The target is a bacterial Fido domain-containing protein.

Target sequence: MMRYLTVEEVILIHEYVLQLYGGVPGIRSIALLESAVHRPVTSFGGSDLYLSVFDKSASLIHAIIKNHPFVDGNKRTAIVSGIVFLRMNKYKLVVSEKRLIKLALDIADSEISLDDLSEFLKSYSVFK

Starting nanobody, numbered sequentially along the chain: EVQLVESGGGLVQAGGSLRLSCVASGITFNRNGSAWYRQPPGNERDWVATIVYDEPEYADSVKGRFTVSRDNAKNTLYLQMNSLEPEDTATYYCWDTKNEIWGQGTLVTVSS

This is the structural model for those sequences.
């Protein structure tokens, strides 16, 4: 059964990110945060829009970065949220921090599509 | 038809080396993640190494001792295993992420 992050859990992840990397605390828009966190369960015609664990993780990461719901730390919060989501669903993401930072920048700059992001996550995930 | 065939396993003494091969047919290793897993006797299958776009990643237990690589001309994935320990004893499996298929495995036994 698929496990999903709650808004409260993403807020905790954001606090953790700020403790590690610094930045200005605060939520710019709770509505945009809720929209981003609930993106993985979006449905169309009674069927989920994002089917695989990797599609769902990609949708979560992309939505947090693009919606920009926090004052600061959106990219790192997105990446860590995606990692936690995969781990909750039996996948470990095995990729360097340097590569993850570049990934987040590429998402923010629209250099990578959702499909490409999902494929990246799938390629670097190991099953446990 | 997509097939992955592992070879190169065998009996080796601790401290020794082996090179495993995984030959693919029906797919090309040059784009998607390819991986090695191992299943020690009586245990679950564990991740060993992955290579994507020539970027390798390793499990902590094998880092510095094992090297994953790919030969595009031969459509072959390799695992060079050095400084082998008895704990490396396992059946080693090749995995293709895109097609979600396993090879049949090749047994590696490391004696002390």
């Amino acid at each position: 059964m698929m496990r999903y992050l709650t808004v409260e859990e993403v807020i905790l992840i954001h606090e953790y990110v700020l403790q590690l990397y610094g930045g200005v605390p605060g939520i710019r828009s709770i509505a945009l945060l809720e929209s981003a966190v609930h993106r993985p369960v979006t449905s169309f015609g009674g069927s989920d829009l994002y089917l695989s664990v990797f599609d769902k993780s990609a949708s979560l990461i992309h939505a947090i970065i693009k919606n920009h719901p926090f004052v600061d730390g959106n990219k790192r919060t997105a990446i860590v949220s995606g990692i936690v989501f995969l781990r909750m669903n039996k996948y470990k993401l095995v990729v360097s921090e340097k590569r993850l930072i570049k990934l987040a920048l590429d998402i923010a700059d629209s250099e990578i599509s959702l499909d490409d992001l999902s494929e990246f996550l799938k390629s670097y995930s190991v099953f446990k | 038809e997509v097939q992955l065939v592992e070879s190169g396993g065998g009996l080796v003494q601790a401290g020794g080396s082996l090179r495993l091969s995984c030959v693919a047919s029906g797919i090309t290793f040059n784009r998607n993640g390819s991986a090695w897993y191992r299943q020690p006797p009586g245990n679950e299958r564990d991740w060993v190494a992955t290579i994507v776009y020539d970027e390798p990643e390793y499990a902590d237990s094998v880092k510095g001792r094992f090297t994953v690589s790919r030969d595009n001309a031969k459509n072959t994935l390799y695992l060079q295993m050095n400084s082998l320990e008895p704990e490396d004893t396992a059946t080693y499996y090749c995995w293709d992420t895109k097609n979600e298929i396993w090879g049949q495995g090749t047994l590696v036994t490391v004696s002390s």

All structures here are models, and every gain, loss or retention of binding is computed rather than measured.

## Positions 32 and 97

What happens when the nanobody takes Asn32His and Thr97Asn?

This mutant is predicted to bind worse than the starting design. In CDR3, Thr97 rests against the target's Lys122, while Asn32 in CDR1 only grazes the target's Glu119. Losing threonine's methyl group may cost some packing, but the mutant cannot be placed reliably enough to tell.

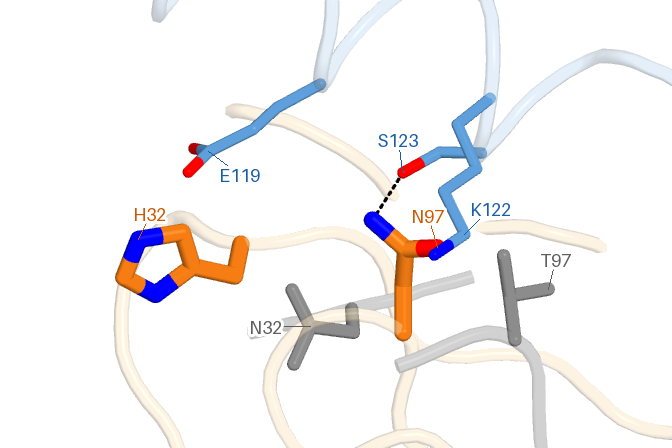
Thr97Asn and Asn32His near the target's Glu119, Lys122 and Ser123, with old side chains gray, new ones orange and target residues blue. In every panel, a dashed line is a polar contact in that particular model; a bond that most other predictions lack is treated as absent in the text.

## Positions 33 and 57

How do Gly33Leu and Glu57Leu fare?

Predicted binding is far worse. Glu57 in CDR2 lies against the target's Val94 and Val95 and hydrogen bonds to its Ser96 backbone. Leucine cannot make that bond, and it may be too bulky where Gly33 skims the target's Ser123. With no dependable model of the complex, both explanations are tentative.

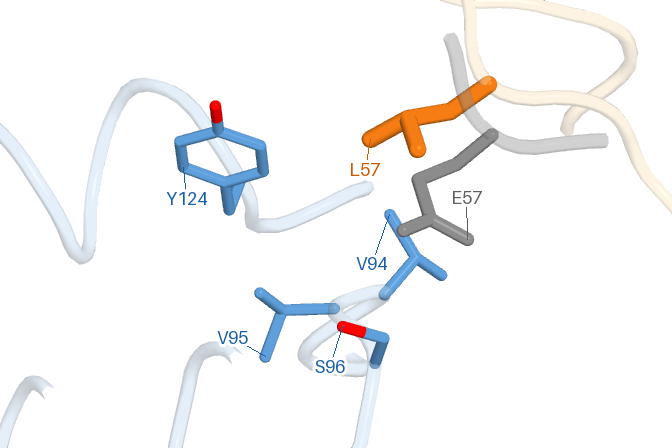
Glu57Leu beside the target's Val94, Val95, Ser96 and Tyr124.

## Positions 55 and 97

What comes of Glu55Asp with Thr97Leu?

The mutant is predicted to bind far worse. Glu55 in CDR2 only just reaches the target's Arg99 and Tyr124, and aspartate is shorter. Leucine adds bulk where Thr97 meets the target's Lys122. Either could matter, but the new contacts cannot be established.

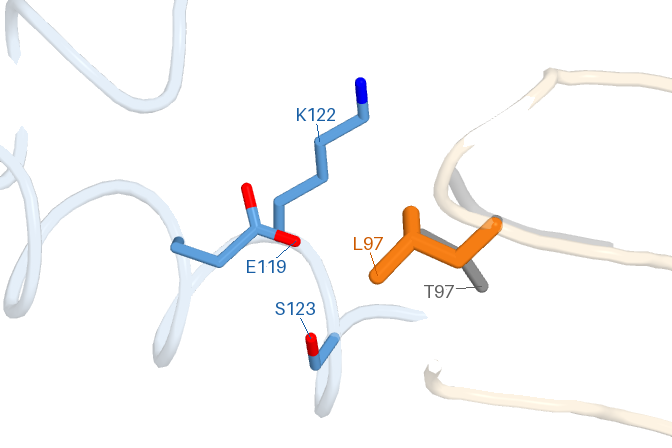
Thr97Leu, laid onto the earlier design's pose, with the target's Glu119, Lys122 and Ser123.

## Positions 33 and 97

And Gly33Tyr together with Thr97Trp?

This pair is also predicted to bind far worse. Large rings replace small residues facing the target's Ser123 and Lys122. Crowding against that helix is plausible, though the mutant's placement is too uncertain to show it.

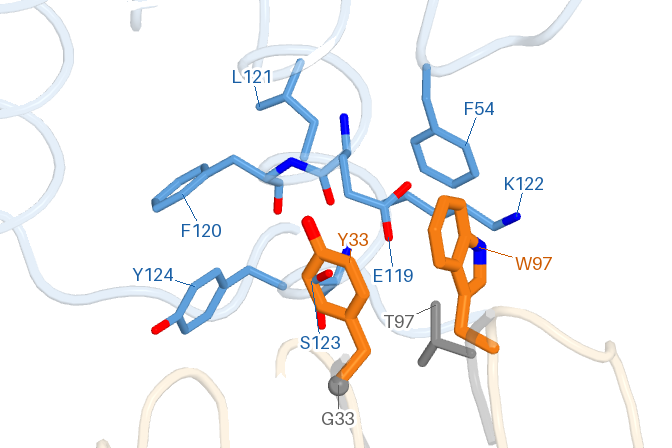
Thr97Trp and Gly33Tyr, laid onto the earlier design's pose, near the target's Glu119, Lys122, Ser123 and Tyr124.

## Positions 53 and 98

What do Tyr53Phe and Lys98Arg do?

They are predicted to make binding worse. Tyr53 in CDR2 has no lasting contact with the target, and Lys98 in CDR3 merely brushes the target's Lys122. The mutant has no reliable pose, and the old contacts do not explain the loss.

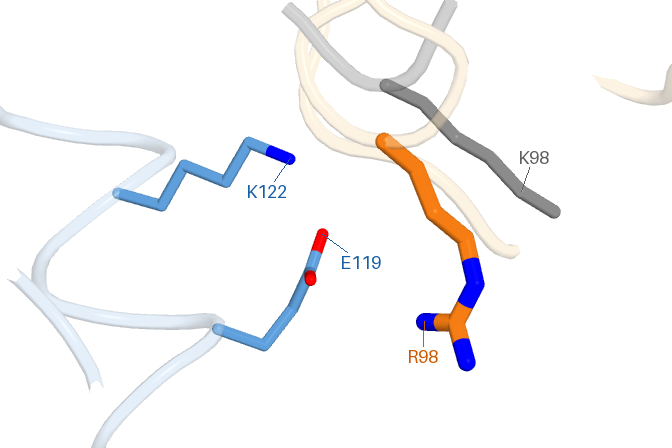
Lys98Arg near the target's Glu119 and Lys122.

## Positions 55 and 57

How does the nanobody respond to Glu55Met and Glu57Ile?

It is predicted to bind far worse. Two acidic CDR2 side chains become nonpolar, removing a negative charge near the target's Arg99 and the group that bonds to its Ser96 backbone. Whether anything replaces them is unclear, as the mutant finds no trustworthy position.

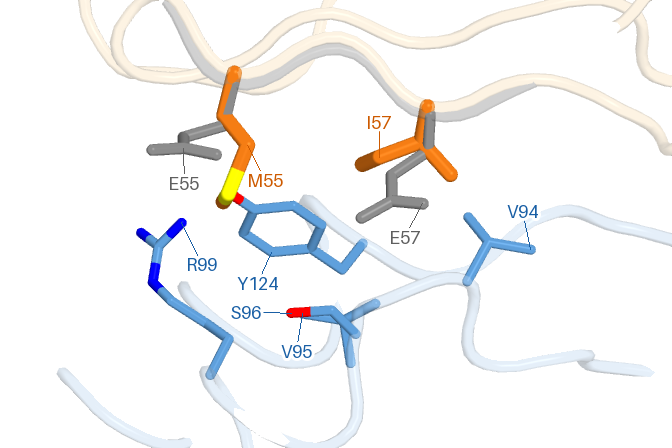
Glu57Ile and Glu55Met, laid onto the earlier design's pose, with the target's Val94, Val95, Ser96, Arg99 and Tyr124.

## Positions 50 and 95

What is the effect of Thr50Asn and Trp95Tyr?

This mutant is predicted to bind far better and becomes the best design so far, carrying both substitutions forward. In CDR2, Thr50 hardly reaches the target's Ser123 and Val126, whereas Asn50 hydrogen bonds to the Ser123 backbone and lies against the target's Val94 and Val126.

In CDR3, Trp95 has no stable contact, but Tyr95 meets the target's Phe127. The nanobody's Tyr37 and Trp102 now close around that ring too, and its Lys98 gains a backbone hydrogen bond with the target's Lys122. The smaller tyrosine may let this aromatic cluster form, although the two substitutions' contributions cannot be separated.

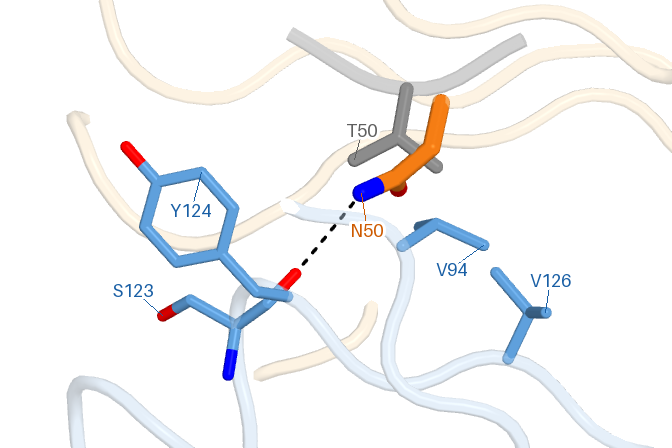
Thr50Asn with the target's Val94, Ser123, Tyr124 and Val126.

## Positions 32 and 95

What follows from Asn32Phe and Tyr95Trp?

Against the new best design, predicted binding is far worse. Phenylalanine replaces a small polar residue at the edge of the target's Ser123, and tryptophan displaces the tyrosine that meets its Phe127. The return to tryptophan may undo the aromatic cluster, but the modelled pose is too doubtful to confirm this.

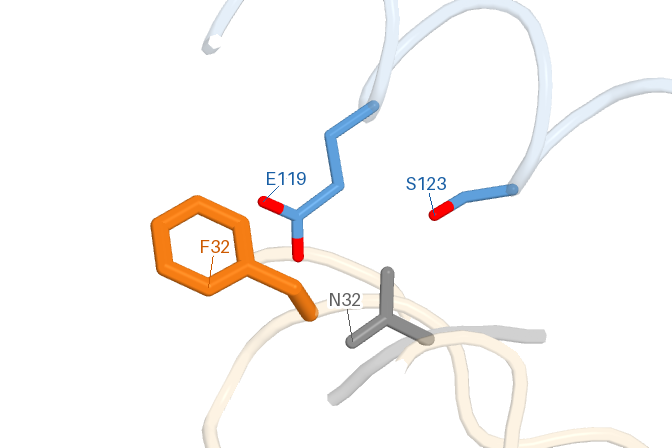
Asn32Phe near the target's Glu119 and Ser123.

## Positions 32 and 57

How about Asn32Lys with Glu57Phe?

The mutant is predicted to bind better, so both substitutions join the best design so far. Where Asn32 only skims the target's Ser123, Lys32 makes a backbone hydrogen bond to it, and also stretches along the target's Glu119 to form a salt bridge. Glu57 by now touches only the target's Val94, while Phe57 covers Val94, Val95 and Tyr124. A matched charge and a ring on a largely nonpolar patch could each help.

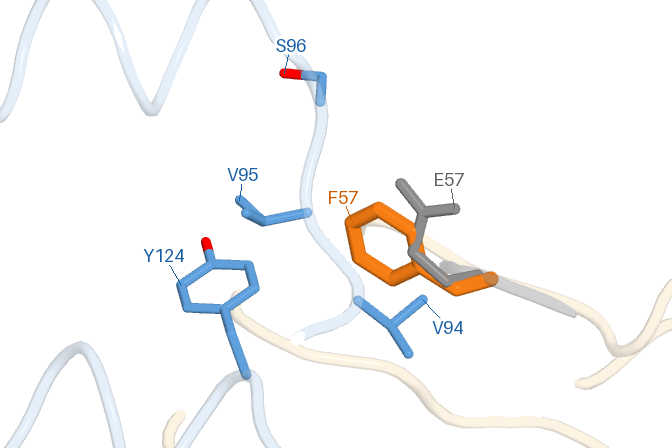
Glu57Phe beside the target's Val94, Val95, Ser96 and Tyr124.

## Positions 55 and 57 again

What happens with Glu55Thr and Phe57Ile?

This mutant is predicted to bind far worse. In the best design so far, Glu55 forms a salt bridge with the target's Arg99, but the short, neutral Thr55 makes no consistent contact. Ile57 keeps the target's Val94 and Tyr124 and loses Val95, and the nanobody's Asn50 slips off the target's Val126. The broken salt bridge is a likely cost, though not an isolated one.

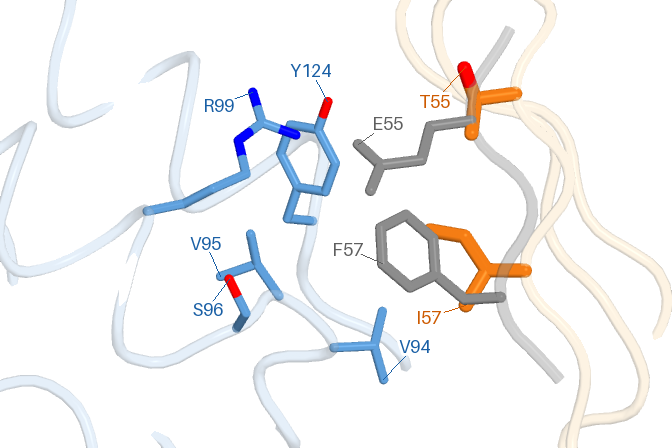
Phe57Ile and Glu55Thr with the target's Val94, Val95, Ser96, Arg99 and Tyr124.

## Positions 34 and 98

Where do Ser34Gln and Lys98Asp lead?

They give a mutant predicted to bind better, which becomes the best design so far with both retained. Neither serine nor glutamine at 34 holds a contact with the target. Asp98 gives up the backbone hydrogen bond to the target's Lys122 and sits near its Glu119, a like charge. The nanobody's Tyr53 gains contact with the target's Tyr124, while Asn50 loses the target's Val126 and Phe57 its Val95. These mixed changes do not clearly explain the gain.

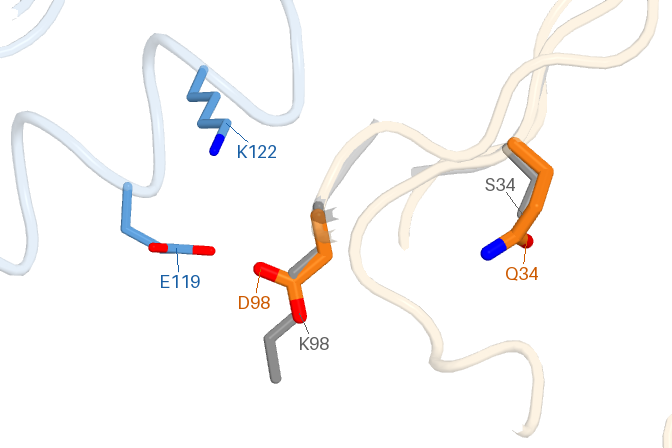
Lys98Asp and Ser34Gln with the target's Glu119 and Lys122.

## Positions 32 and 95 again

What results from Lys32Tyr and Tyr95Trp?

The prediction is for far worse binding. Tyr32 touches the target's Glu119, Lys122 and Ser123, but trades the Glu119 salt bridge for a hydrogen bond and lacks the backbone bond to Ser123. Trp95 still meets the target's Phe127.

Elsewhere, the nanobody's Asp98 pairs with the target's Lys122 and Asn50 regains its Val126, while Tyr53 and Glu100 lose packing against the target's Tyr124 and Lys122 respectively. The new contacts apparently cannot offset the lost lysine, the larger ring at 95, or both.

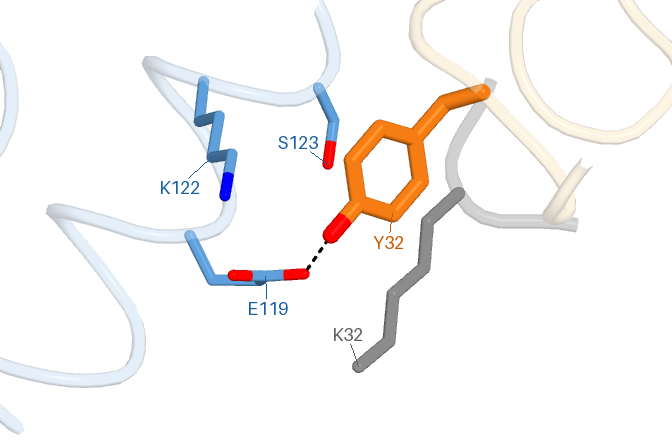
Lys32Tyr with the target's Glu119, Lys122 and Ser123.

## Positions 53 and 57

What do Tyr53Phe and Phe57Tyr change?

The mutant is predicted to bind worse. One ring loses a hydroxyl and the other gains one, yet both still touch the target's Tyr124, and Tyr57 keeps its Val94. The unchanged contacts leave the result unexplained.

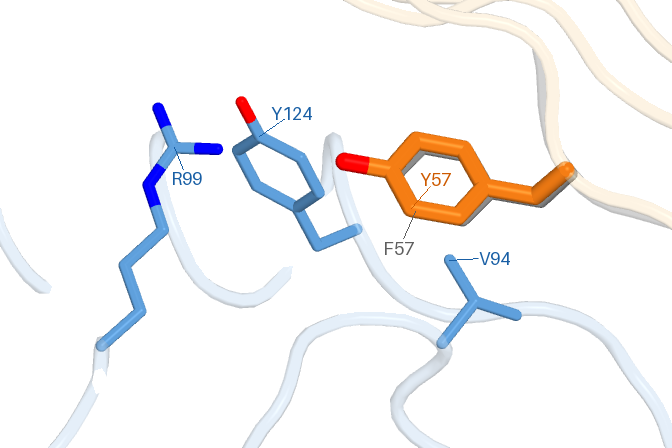
Phe57Tyr near the target's Val94, Arg99 and Tyr124.

## Another pair at 32 and 95

How does Lys32Pro with Tyr95Trp turn out?

It is predicted to bind far worse. Pro32 touches the target's Ser123 but has neither a charge for its Glu119 nor a backbone NH to donate. Trp95 again reaches the target's Phe127. Among other shifts, the nanobody's Arg31 approaches the like-charged target Lys122, which Thr97 no longer touches. Every mutant that restores Trp95 also alters position 32, so the blame cannot be divided.

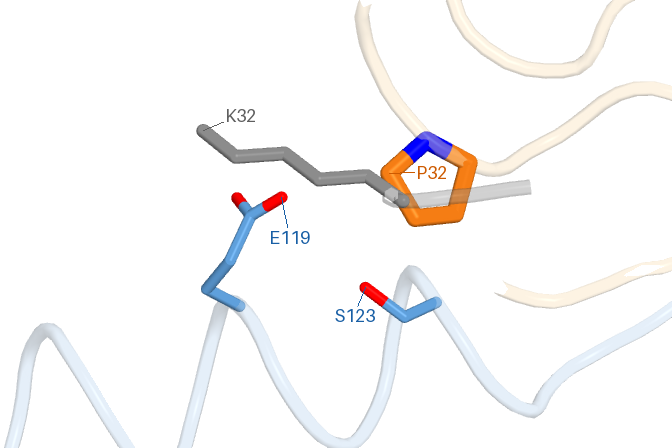
Lys32Pro near the target's Glu119 and Ser123.

## Positions 57 and 95

What about Phe57Ile and Tyr95Leu?

Binding is predicted to be far worse. Ile57 touches the same target residues as phenylalanine, Val94 and Tyr124, but Leu95 fails to hold the target's Phe127. That lost ring contact is the visible difference, although isoleucine, with no flat face, may also fit less closely.

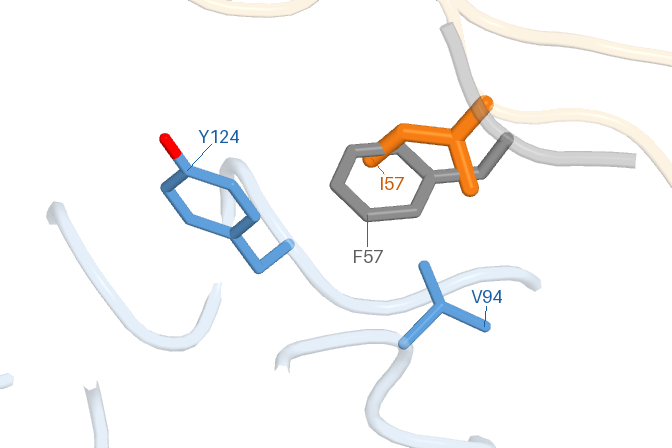
Phe57Ile beside the target's Val94 and Tyr124.

## Positions 32 and 55

What comes of Lys32Leu and Glu55Asp?

This mutant is predicted to bind far worse. Leu32 only grazes the target's Glu119 and Ser123. Asp55 keeps its charge but loses the salt bridge to the target's Arg99, suggesting that length matters too. The nanobody's Arg31 picks up a salt bridge with the target's Glu119, apparently without making up for the two that are lost.

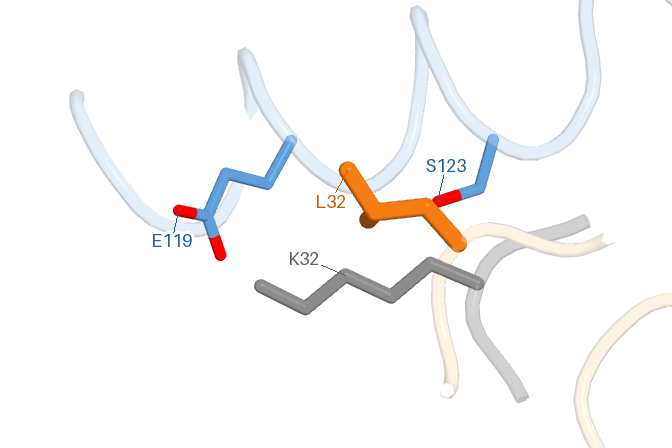
Lys32Leu near the target's Glu119 and Ser123.

## What this target wants from a binder

The best design overall carries Asn32Lys, Ser34Gln, Thr50Asn, Glu57Phe, Trp95Tyr and Lys98Asp. It is predicted to bind far better than the starting nanobody, with a confidently modelled interface.

Its sequence is: EVQLVESGGGLVQAGGSLRLSCVASGITFNRKGQAWYRQPPGNERDWVANIVYDEPFYADSVKGRFTVSRDNAKNTLYLQMNSLEPEDTATYYCYDTDNEIWGQGTLVTVSS

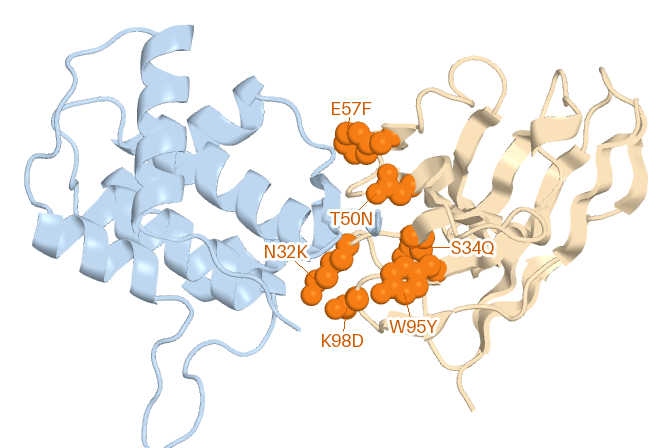
The whole final complex, with the target pale blue, the nanobody pale orange and side chains that differ from the start as orange spheres.

The predictions favor aromatic side chains over the target's nonpolar surface. The nanobody's Tyr95, Tyr37 and Trp102 surround the target's Phe127, with Tyr37 also bonding to its backbone. Trp47 covers the target's Val94 and Val126, Phe57 spans its Val94 and Tyr124, and Val52 and Tyr53 add contact with that tyrosine.

On the target's helices, they favor long, oppositely charged partners: the nanobody's Lys32 for Glu119, Glu55 for Arg99, and Glu100 for Lys122, with the small Thr97 alongside. Asn50, Gln34 and Asp98 arrive in favored mutants, but their individual value is unresolved.

The predictions argue against uncharged replacements for Lys32, shortening or neutralizing Glu55, bulk at 33 or 97, leucine, isoleucine or tyrosine at 57, and tryptophan or leucine at 95. Because substitutions come in pairs, these cautions apply most firmly to the combinations tried.